Side-chain swaps in a minibinder against MgrA

The target is the HTH-type transcriptional regulator MgrA from Pirellulaceae, or possibly one domain of it. The site spreads over several helices and loops, mixing hydrophobic patches with charged side chains.

Target sequence: MEETDLIERMLRAIRRVILKTSQYSRSLARNSGLTLPQLLCLRAIRDLSQEQDEVTAAQVSSRVGLAAPTVSRILERMERGQLIERIRNSPDRRRVLIHLTETGKQKLDGIPTPLQEQFVNRLLSLQEDEVRGLVTSLEQVVELMEAADLDAEPVISAEYEPREDRSRLN

Starting binder, 72 residues in three helices: SERFRRRSPAERRRVKARLESLFEEFILYLPAAQQVAEDAGDGGDEEADALVEEILRAALRQLREFLRVLAQ

A model of the two together, with the target as the first chain:
């Protein structure tokens, strides 16, 4: 009974996190006129541009963790919407450089970011033991979710590497 | 944390900016998956289902990276 109560409390906390992120993201979509996958890619392009001189679609794909065909479709729509430019035509699409347009920059700059700044500030003010406890607990939640996926799926890869190769879920 | 506060001002700004970016990316993944699922409608769409799974797996990877950076 106490274990069931704790499980319910944990699931309720997770649902509240999902609700908070959904409320925030719906506000972003409403204010920007972008789909959320577009917003993910646009932010990735901005961040990569601040880190390096050249940005390719492959780097965007790696940064957002989505498959290259998926990202290519999103980028094509963003180019048609004039949020990005493709600078070079080459036989190798990985050589095509991607830049934010002024419109794309303005869309991102118009998005309020108080949730993440406040949350990160609060995390950084915690005691080291408190932060370590949170990290450990959340890592365990992720591990439990990934283990449930392995138990529920047919064996497609025919591999058992539970400690070394959980990267398919990462 | 005290570990964060003892870093140089430049390192603190870099770590904080990194954490803010990772958190922002993470919190966008779940609603992006929801939006894809809503756009596909009730009928079951294998491509939309695969994309939702892709996005959710990316969300877990971003959470792991956020936790890794936070623990540094």
């Amino acid at each position: 009974m106490e274990e069931t109560d704790l499980i319910e409390r944990m699931l309720r906390a997770i649902r509240r996190v999902i609700l908070k992120t959904s409320q925030y993201s719906r506000s972003l979509a409403r204010n920007s006129g972008l789909t959320l996958p577009q917003l993910l890619c646009l932010r990735a392009i901005r961040d990569l541009s601040q880190e390096q001189d050249e940005v390719t679609a492959a780097q965007v794909s790696s940064r957002v963790g989505l498959a290259a065909p998926t990202v290519s479709r999103i980028l094509e729509r963003m180019e048609r919407g004039q949020l990005i430019e493709r600078i070079r035509n080459s036989p190798d699409r990985r050589r095509v450089l991607i830049h934010l347009t002024e419109t794309g920059k303005q869309k991102l700059d118009g998005i309020p970011t108080p949730l993440q700044e406040q949350f990160v500030n609060r995390l950084l003010s915690l005691q080291e033991d408190e932060v370590r406890g949170l990290v450990t607990s959340l890592e365990q939640v992720v591990e439990l979710m990934e283990a449930a996926d392995l138990d529920a799926e047919p064996v497609i890869s025919a591999e058992y590497e539970p400690r070394e190769d959980r990267s398919r879920l990462n | 944390s005290e570990r964060f506060r003892r870093r140089s001002p430049a390192e603190r700004r870099r770590v904080k900016a990194r954490l803010e970016s990772l958190f922002e990316e993470f919190i966008l993944y779940l609603p992006a998956a929801q939006q894809v699922a809503e756009d596909a409608g009730d009928g079951g769409d294998e491509e939309a289902d695969a994309l939702v799974e892709e996005i959710l797996r990316a969300a877990l990877r971003q959470l792991r990276e956020f936790l890794r950076v936070l623990a540094q």

All structures and binding effects here are computed, not measured, and may be mistaken. Every swap is made in the binder, on the running best.

It would seem that L19->A with F66->Y leaves predicted affinity for the target lower. Binder L19 in helix 2 lies against target V120 and L124, and F66 in helix 3 against target L123. The variant cannot be placed reliably. Shortening one side chain and adding a hydroxyl to the other may spoil this hydrophobic patch, though either could be responsible. The starting design stays.

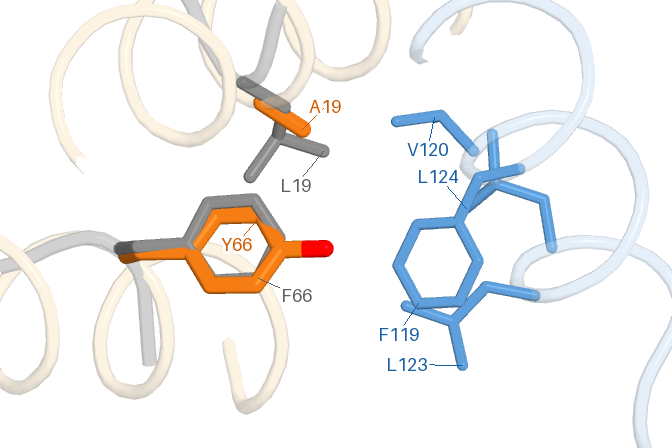
L19->A and F66->Y near target V120, L123 and L124, with old side chains gray, new ones orange and target residues blue. Throughout, dashed lines are the polar contacts of just the one model drawn; some don't hold up in repeat predictions, and the text doesn't count them.

Against the running best, the variant with S1->P and F23->M roughly ties on predicted affinity. At the binder's N-terminus, proline trades backbone hydrogen bonds with target L124 and L126 for packing against target L124, E128 and V131. In helix 2, methionine meets target Q116 and F119 as phenylalanine does, suggesting that the ring is dispensable. Neither swap is kept.

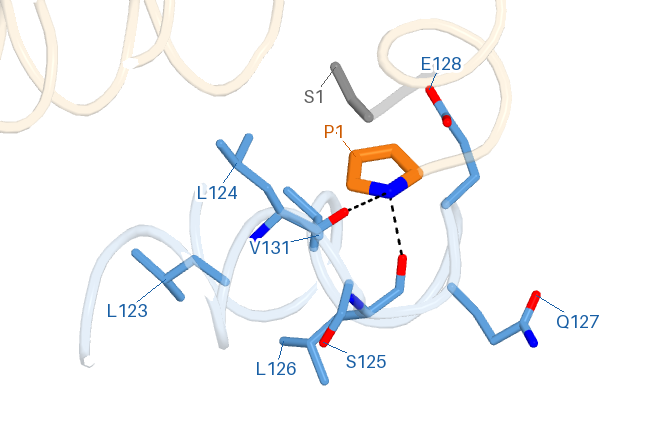
S1->P beside target L124, L126, E128 and V131.

Once I55->E and R64->W are in the sequence, affinity is expected to be lower. In helix 3, I55 grazes target L66, while R64 rests on target V142 and forms a salt bridge with target E146. No dependable complex emerges for the variant, so a charge near leucine and a lost salt bridge are only candidate causes. Both swaps are dropped.

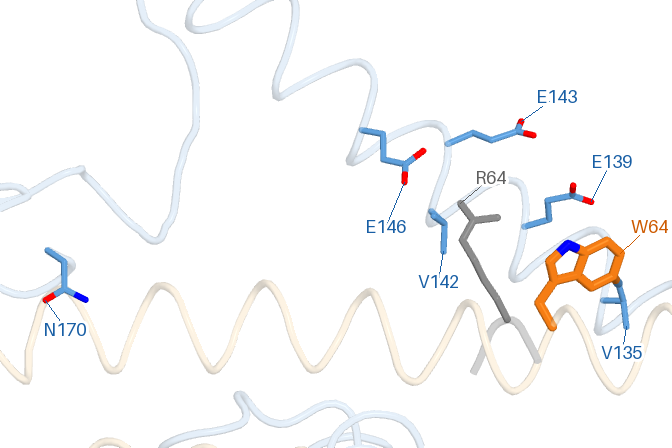
R64->W near target E139, V142 and E146.

Binding-wise, the E25->N variant is modelled as essentially unchanged. Binder E25 in helix 2 sits near the like charge of target D47. Asparagine removes that pairing and hydrogen-bonds to target R43. This looks helpful, and the contacts do not explain the tie. E25 stays.

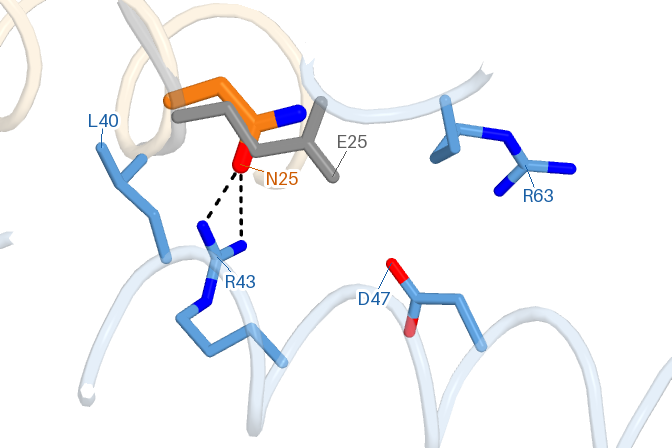
E25->N beside target R43 and D47.

Swap in I27->A and E53->S and the design ends up a stronger binder by prediction. In helix 2, alanine gives up isoleucine's contact with target Y24 but still touches target T21 and keeps the backbone hydrogen bond to target S25. Position 53 in helix 3 has no lasting contact either way. Nearby, binder R57 gains a salt bridge to target D149. The helices may settle better, but neither swap can be credited alone. Both enter the running best.

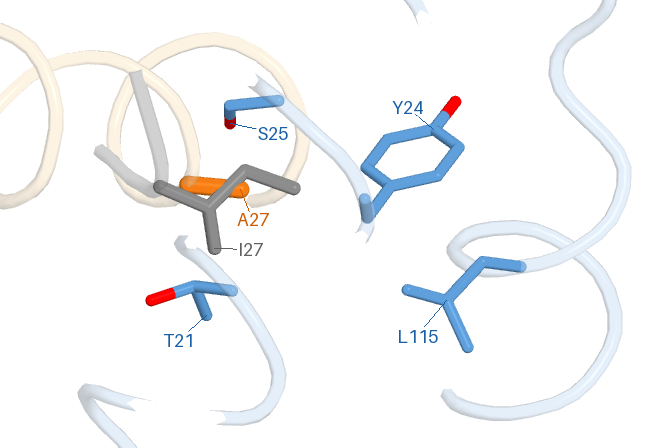
I27->A beside target T21, Y24 and S25.

It would seem that L19->M with L28->S lowers predicted affinity. These helix 2 leucines cover separate patches: L19 meets target V120 and L124, and binder L28 meets target S25, L39 and L40. The variant finds no trustworthy placement. Small, polar serine probably suits the target leucines poorly, although the methionine may also contribute. Neither is carried forward.

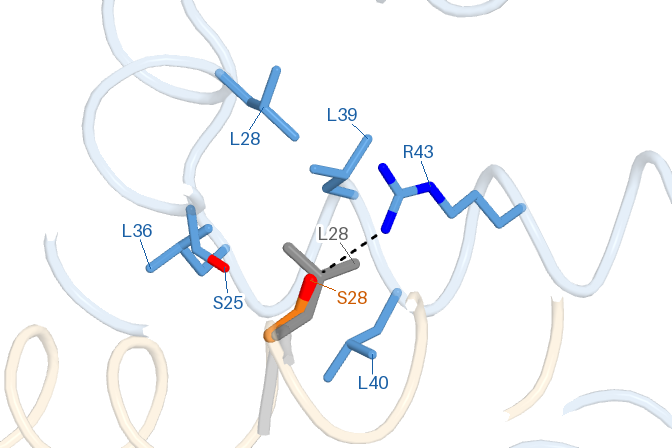
Binder L28->S among target S25, L39 and L40.

Against the running best, the variant with E25->D and P31->G wins on computed affinity. The shorter acid forms a salt bridge with target R43 instead of crowding target D47. Glycine only brushes target S22 and S25, where proline sits snugly, yet binder F26 and L30 now reach target T21, and Q34 hydrogen-bonds to target S22. Better charge pairing, relief of proline strain in helix 2, or both may explain the gain. The pair is kept.

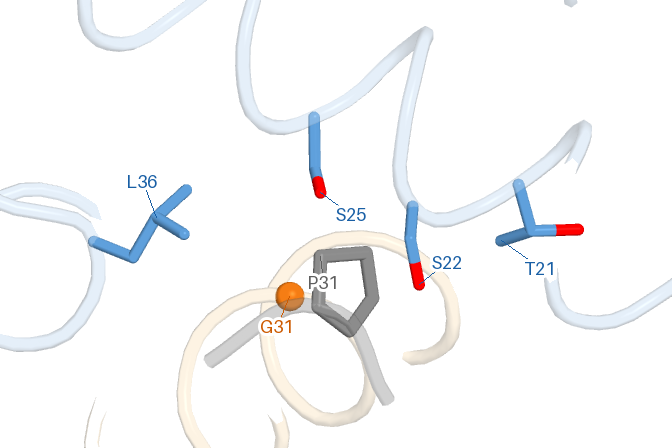
P31->G near target T21, S22, S25 and L36.

Once K16->L and L28->W are in the sequence, affinity is predicted to be far lower. Leucine at 16 in helix 2 touches target V120 but loses lysine's hydrogen bond to target N121 and its contact with target L124. Tryptophan spreads toward target L36, R43 and I111 while leaving target L40, and binder S21 loses its hydrogen bonds to target R43. The ring may be too bulky, though the missing lysine could matter as well. Both swaps are discarded.

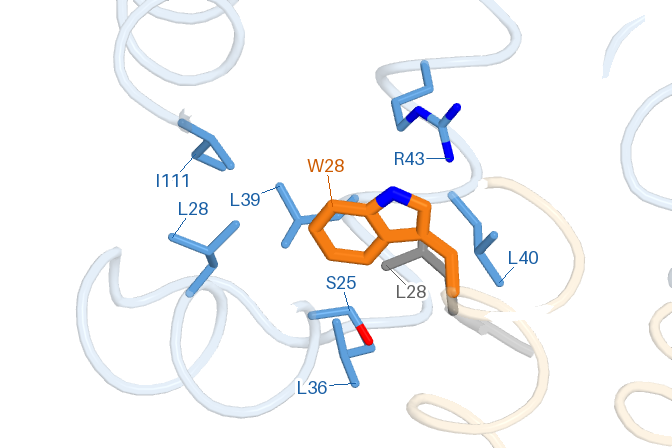
Binder L28->W among target L36, L39, L40, R43 and I111.

Binding-wise, the variant with L30->F and R64->M is predicted to be about the same. Phenylalanine in helix 2 keeps target T21 and adds target I18. Methionine exchanges the salt bridge with target E146 for nonpolar contact with target V142. Binder S21 and A27 also lose hydrogen bonds, so added packing may just offset polar losses. The running best stands.

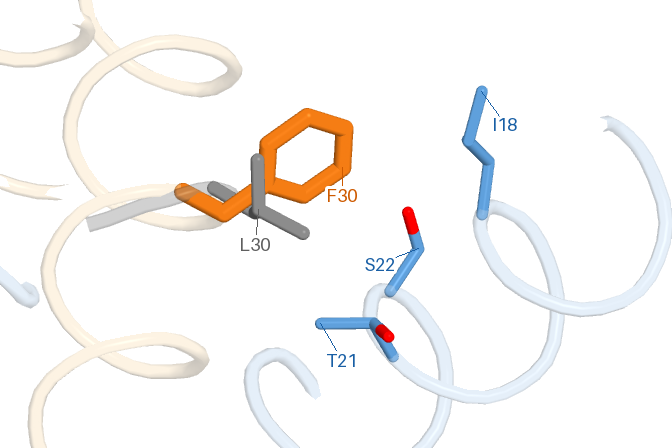
L30->F beside target I18, T21 and S22.

Swap in E24->M and the modelled binder ends up stronger. Glutamate in helix 2 lies against target L28, R43 and Q116, with a salt bridge to the arginine and a hydrogen bond to the glutamine. Methionine keeps these neighbours without either polar bond. This lone swap suggests that the spot prefers a nonpolar chain, perhaps because stripping water from a carboxylate costs more than its bonds repay. M24 is carried forward.

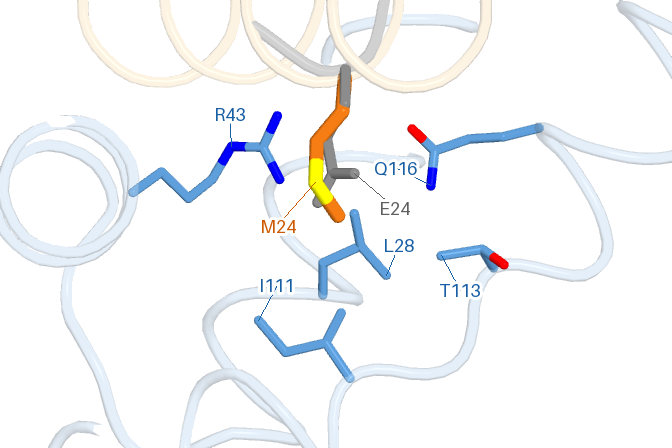
E24->M among target L28, R43 and Q116.

It would seem that A32->W with Q35->E leaves computed affinity higher. In helix 2, alanine hardly reaches target L36, whereas tryptophan nestles among target L36, P37, L40, L66 and I74 and hydrogen-bonds to the backbone of target L169. Glutamate turns a hydrogen bond with target R26 into a salt bridge, and binder D45 gains one with target R166. Filling a hydrophobic hollow and matching a charge could each help. Both swaps join the running best.

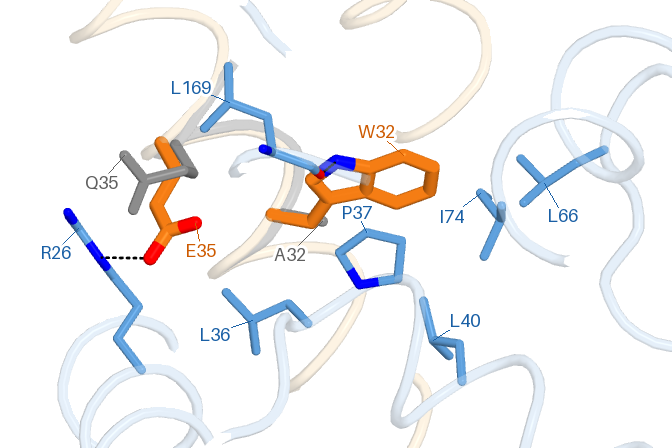
A32->W and Q35->E with target R26, L36, P37, L40, L66, I74 and L169.

Against the running best, the A27->T variant comes out about level on predicted affinity. Threonine keeps the backbone hydrogen bond to target S25 and picks up target T21, but binder F26 and L30 lose that same residue. Contact appears to be redistributed with little net gain, and alanine stays.

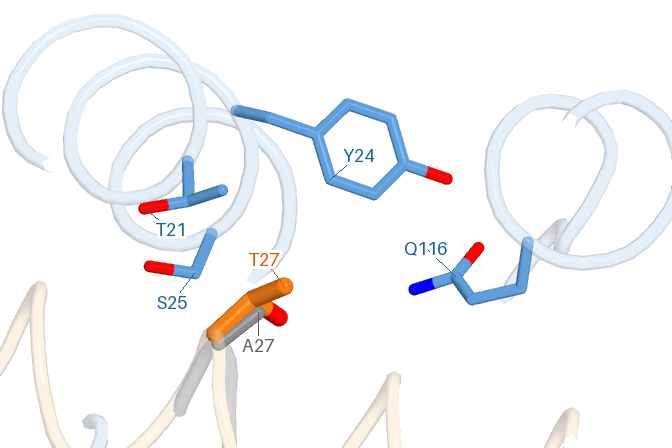
A27->T beside target T21, Y24 and S25.

Once L22->G and D39->E are in helix 2, affinity is expected to be roughly unchanged. Position 22 makes no persistent target contact before or after. Either acid at 39 pairs with target R168 and leans on target L169, so its length seems to matter little. Neither swap is adopted.

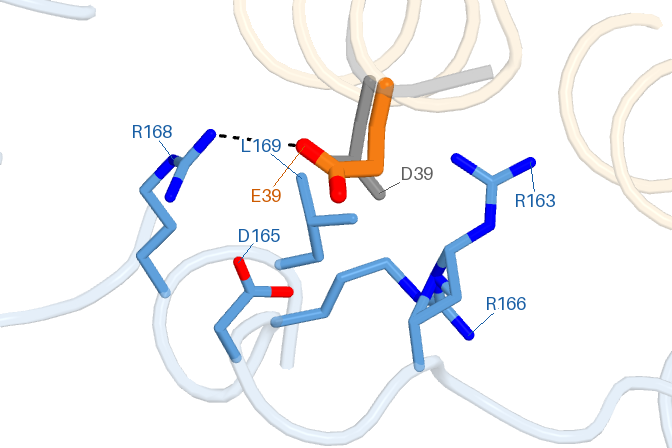
D39->E near target R166, R168 and L169.

Binding-wise, the variant with M24->W and W32->Y is computed to be much the same. Tryptophan at 24 retains methionine's neighbours and adds target I111 and T113. Tyrosine at 32 holds only target P37, giving up the rest of the hollow. A gain at one position may mask a loss at the other, but the pair cannot show this. M24 and W32 remain.

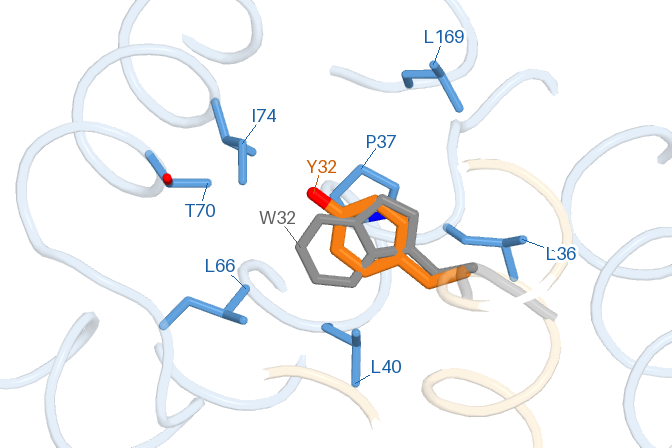
W32->Y among target L36, P37, L40, L66 and I74.

Swap in D39->F and E54->D and the design is predicted to bind much like the running best. Phenylalanine loses the salt bridge to target R168 but lies along target R166 and L169. In helix 3, the shorter D54 loses a hydrogen bond to the backbone of target A67 and only skims target L66. These polar bonds seem replaceable or minor. The swaps are left out.

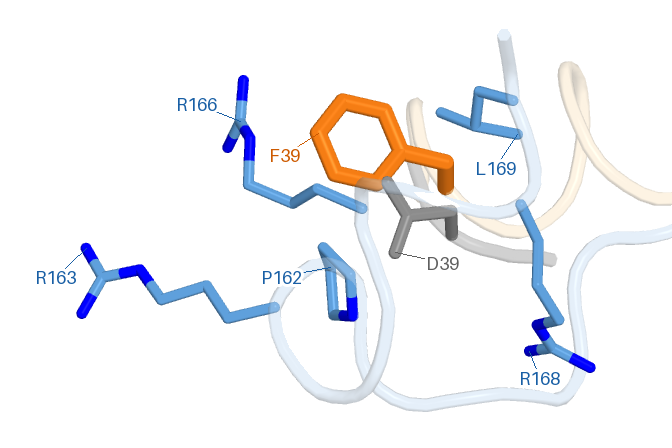
D39->F near target R166, R168 and L169.

It would seem that A58->V leaves predicted affinity about where it was. Alanine in helix 3 faintly touches target V64, G65 and L66. Valine settles against target G65, while binder D39 loses its packing with target L169 and D45 its salt bridge to target R166. The extra bulk apparently buys little, and A58 stays.

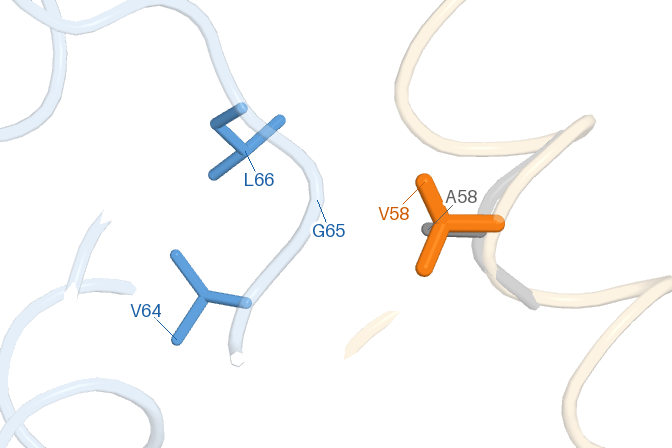
A58->V beside target V64, G65 and L66.

The overall best carries E24->M, E25->D, I27->A, P31->G, A32->W, Q35->E and E53->S, and is predicted to bind far better than the start.

Final sequence: SERFRRRSPAERRRVKARLESLFMDFALYLGWAQEVAEDAGDGGDEEADALVSEILRAALRQLREFLRVLAQ

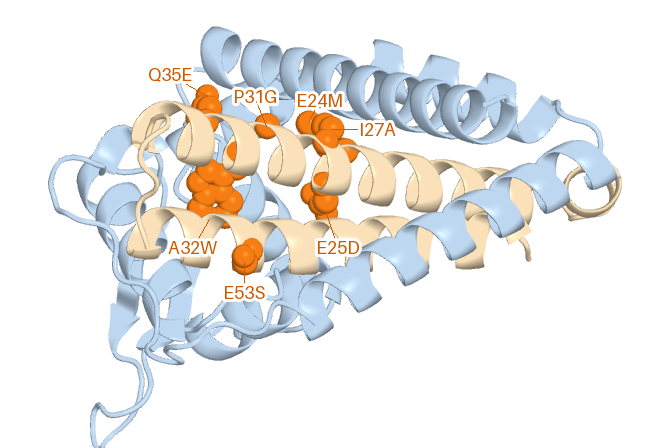
The whole final complex, with the target pale blue, the binder pale orange and side chains that differ from the start as orange spheres.

The predictions favor a binder whose helix 2 fits nonpolar side chains into the target and offers acids to nearby arginines. The clearest preference is methionine over glutamate at 24, against target L28, R43 and Q116. Paired swaps support tryptophan at 32 in the hollow around target L36, L40 and L66, aspartate at 25 for target R43, glutamate at 35 for target R26, and small residues at 27 and 31.

They also favor keeping binder K16, L19 and F66 on the target patch from V120 to L124, and binder L28 on target L39 and L40. Binder L60, L63, L67 and L70 add a hydrophobic face in the model, though no swap tests them. The combinations to avoid are L19->A with F66->Y, L19->M with L28->S, I55->E with R64->W, and above all K16->L with L28->W. A larger side chain that touches more of the target does not by itself promise higher predicted affinity.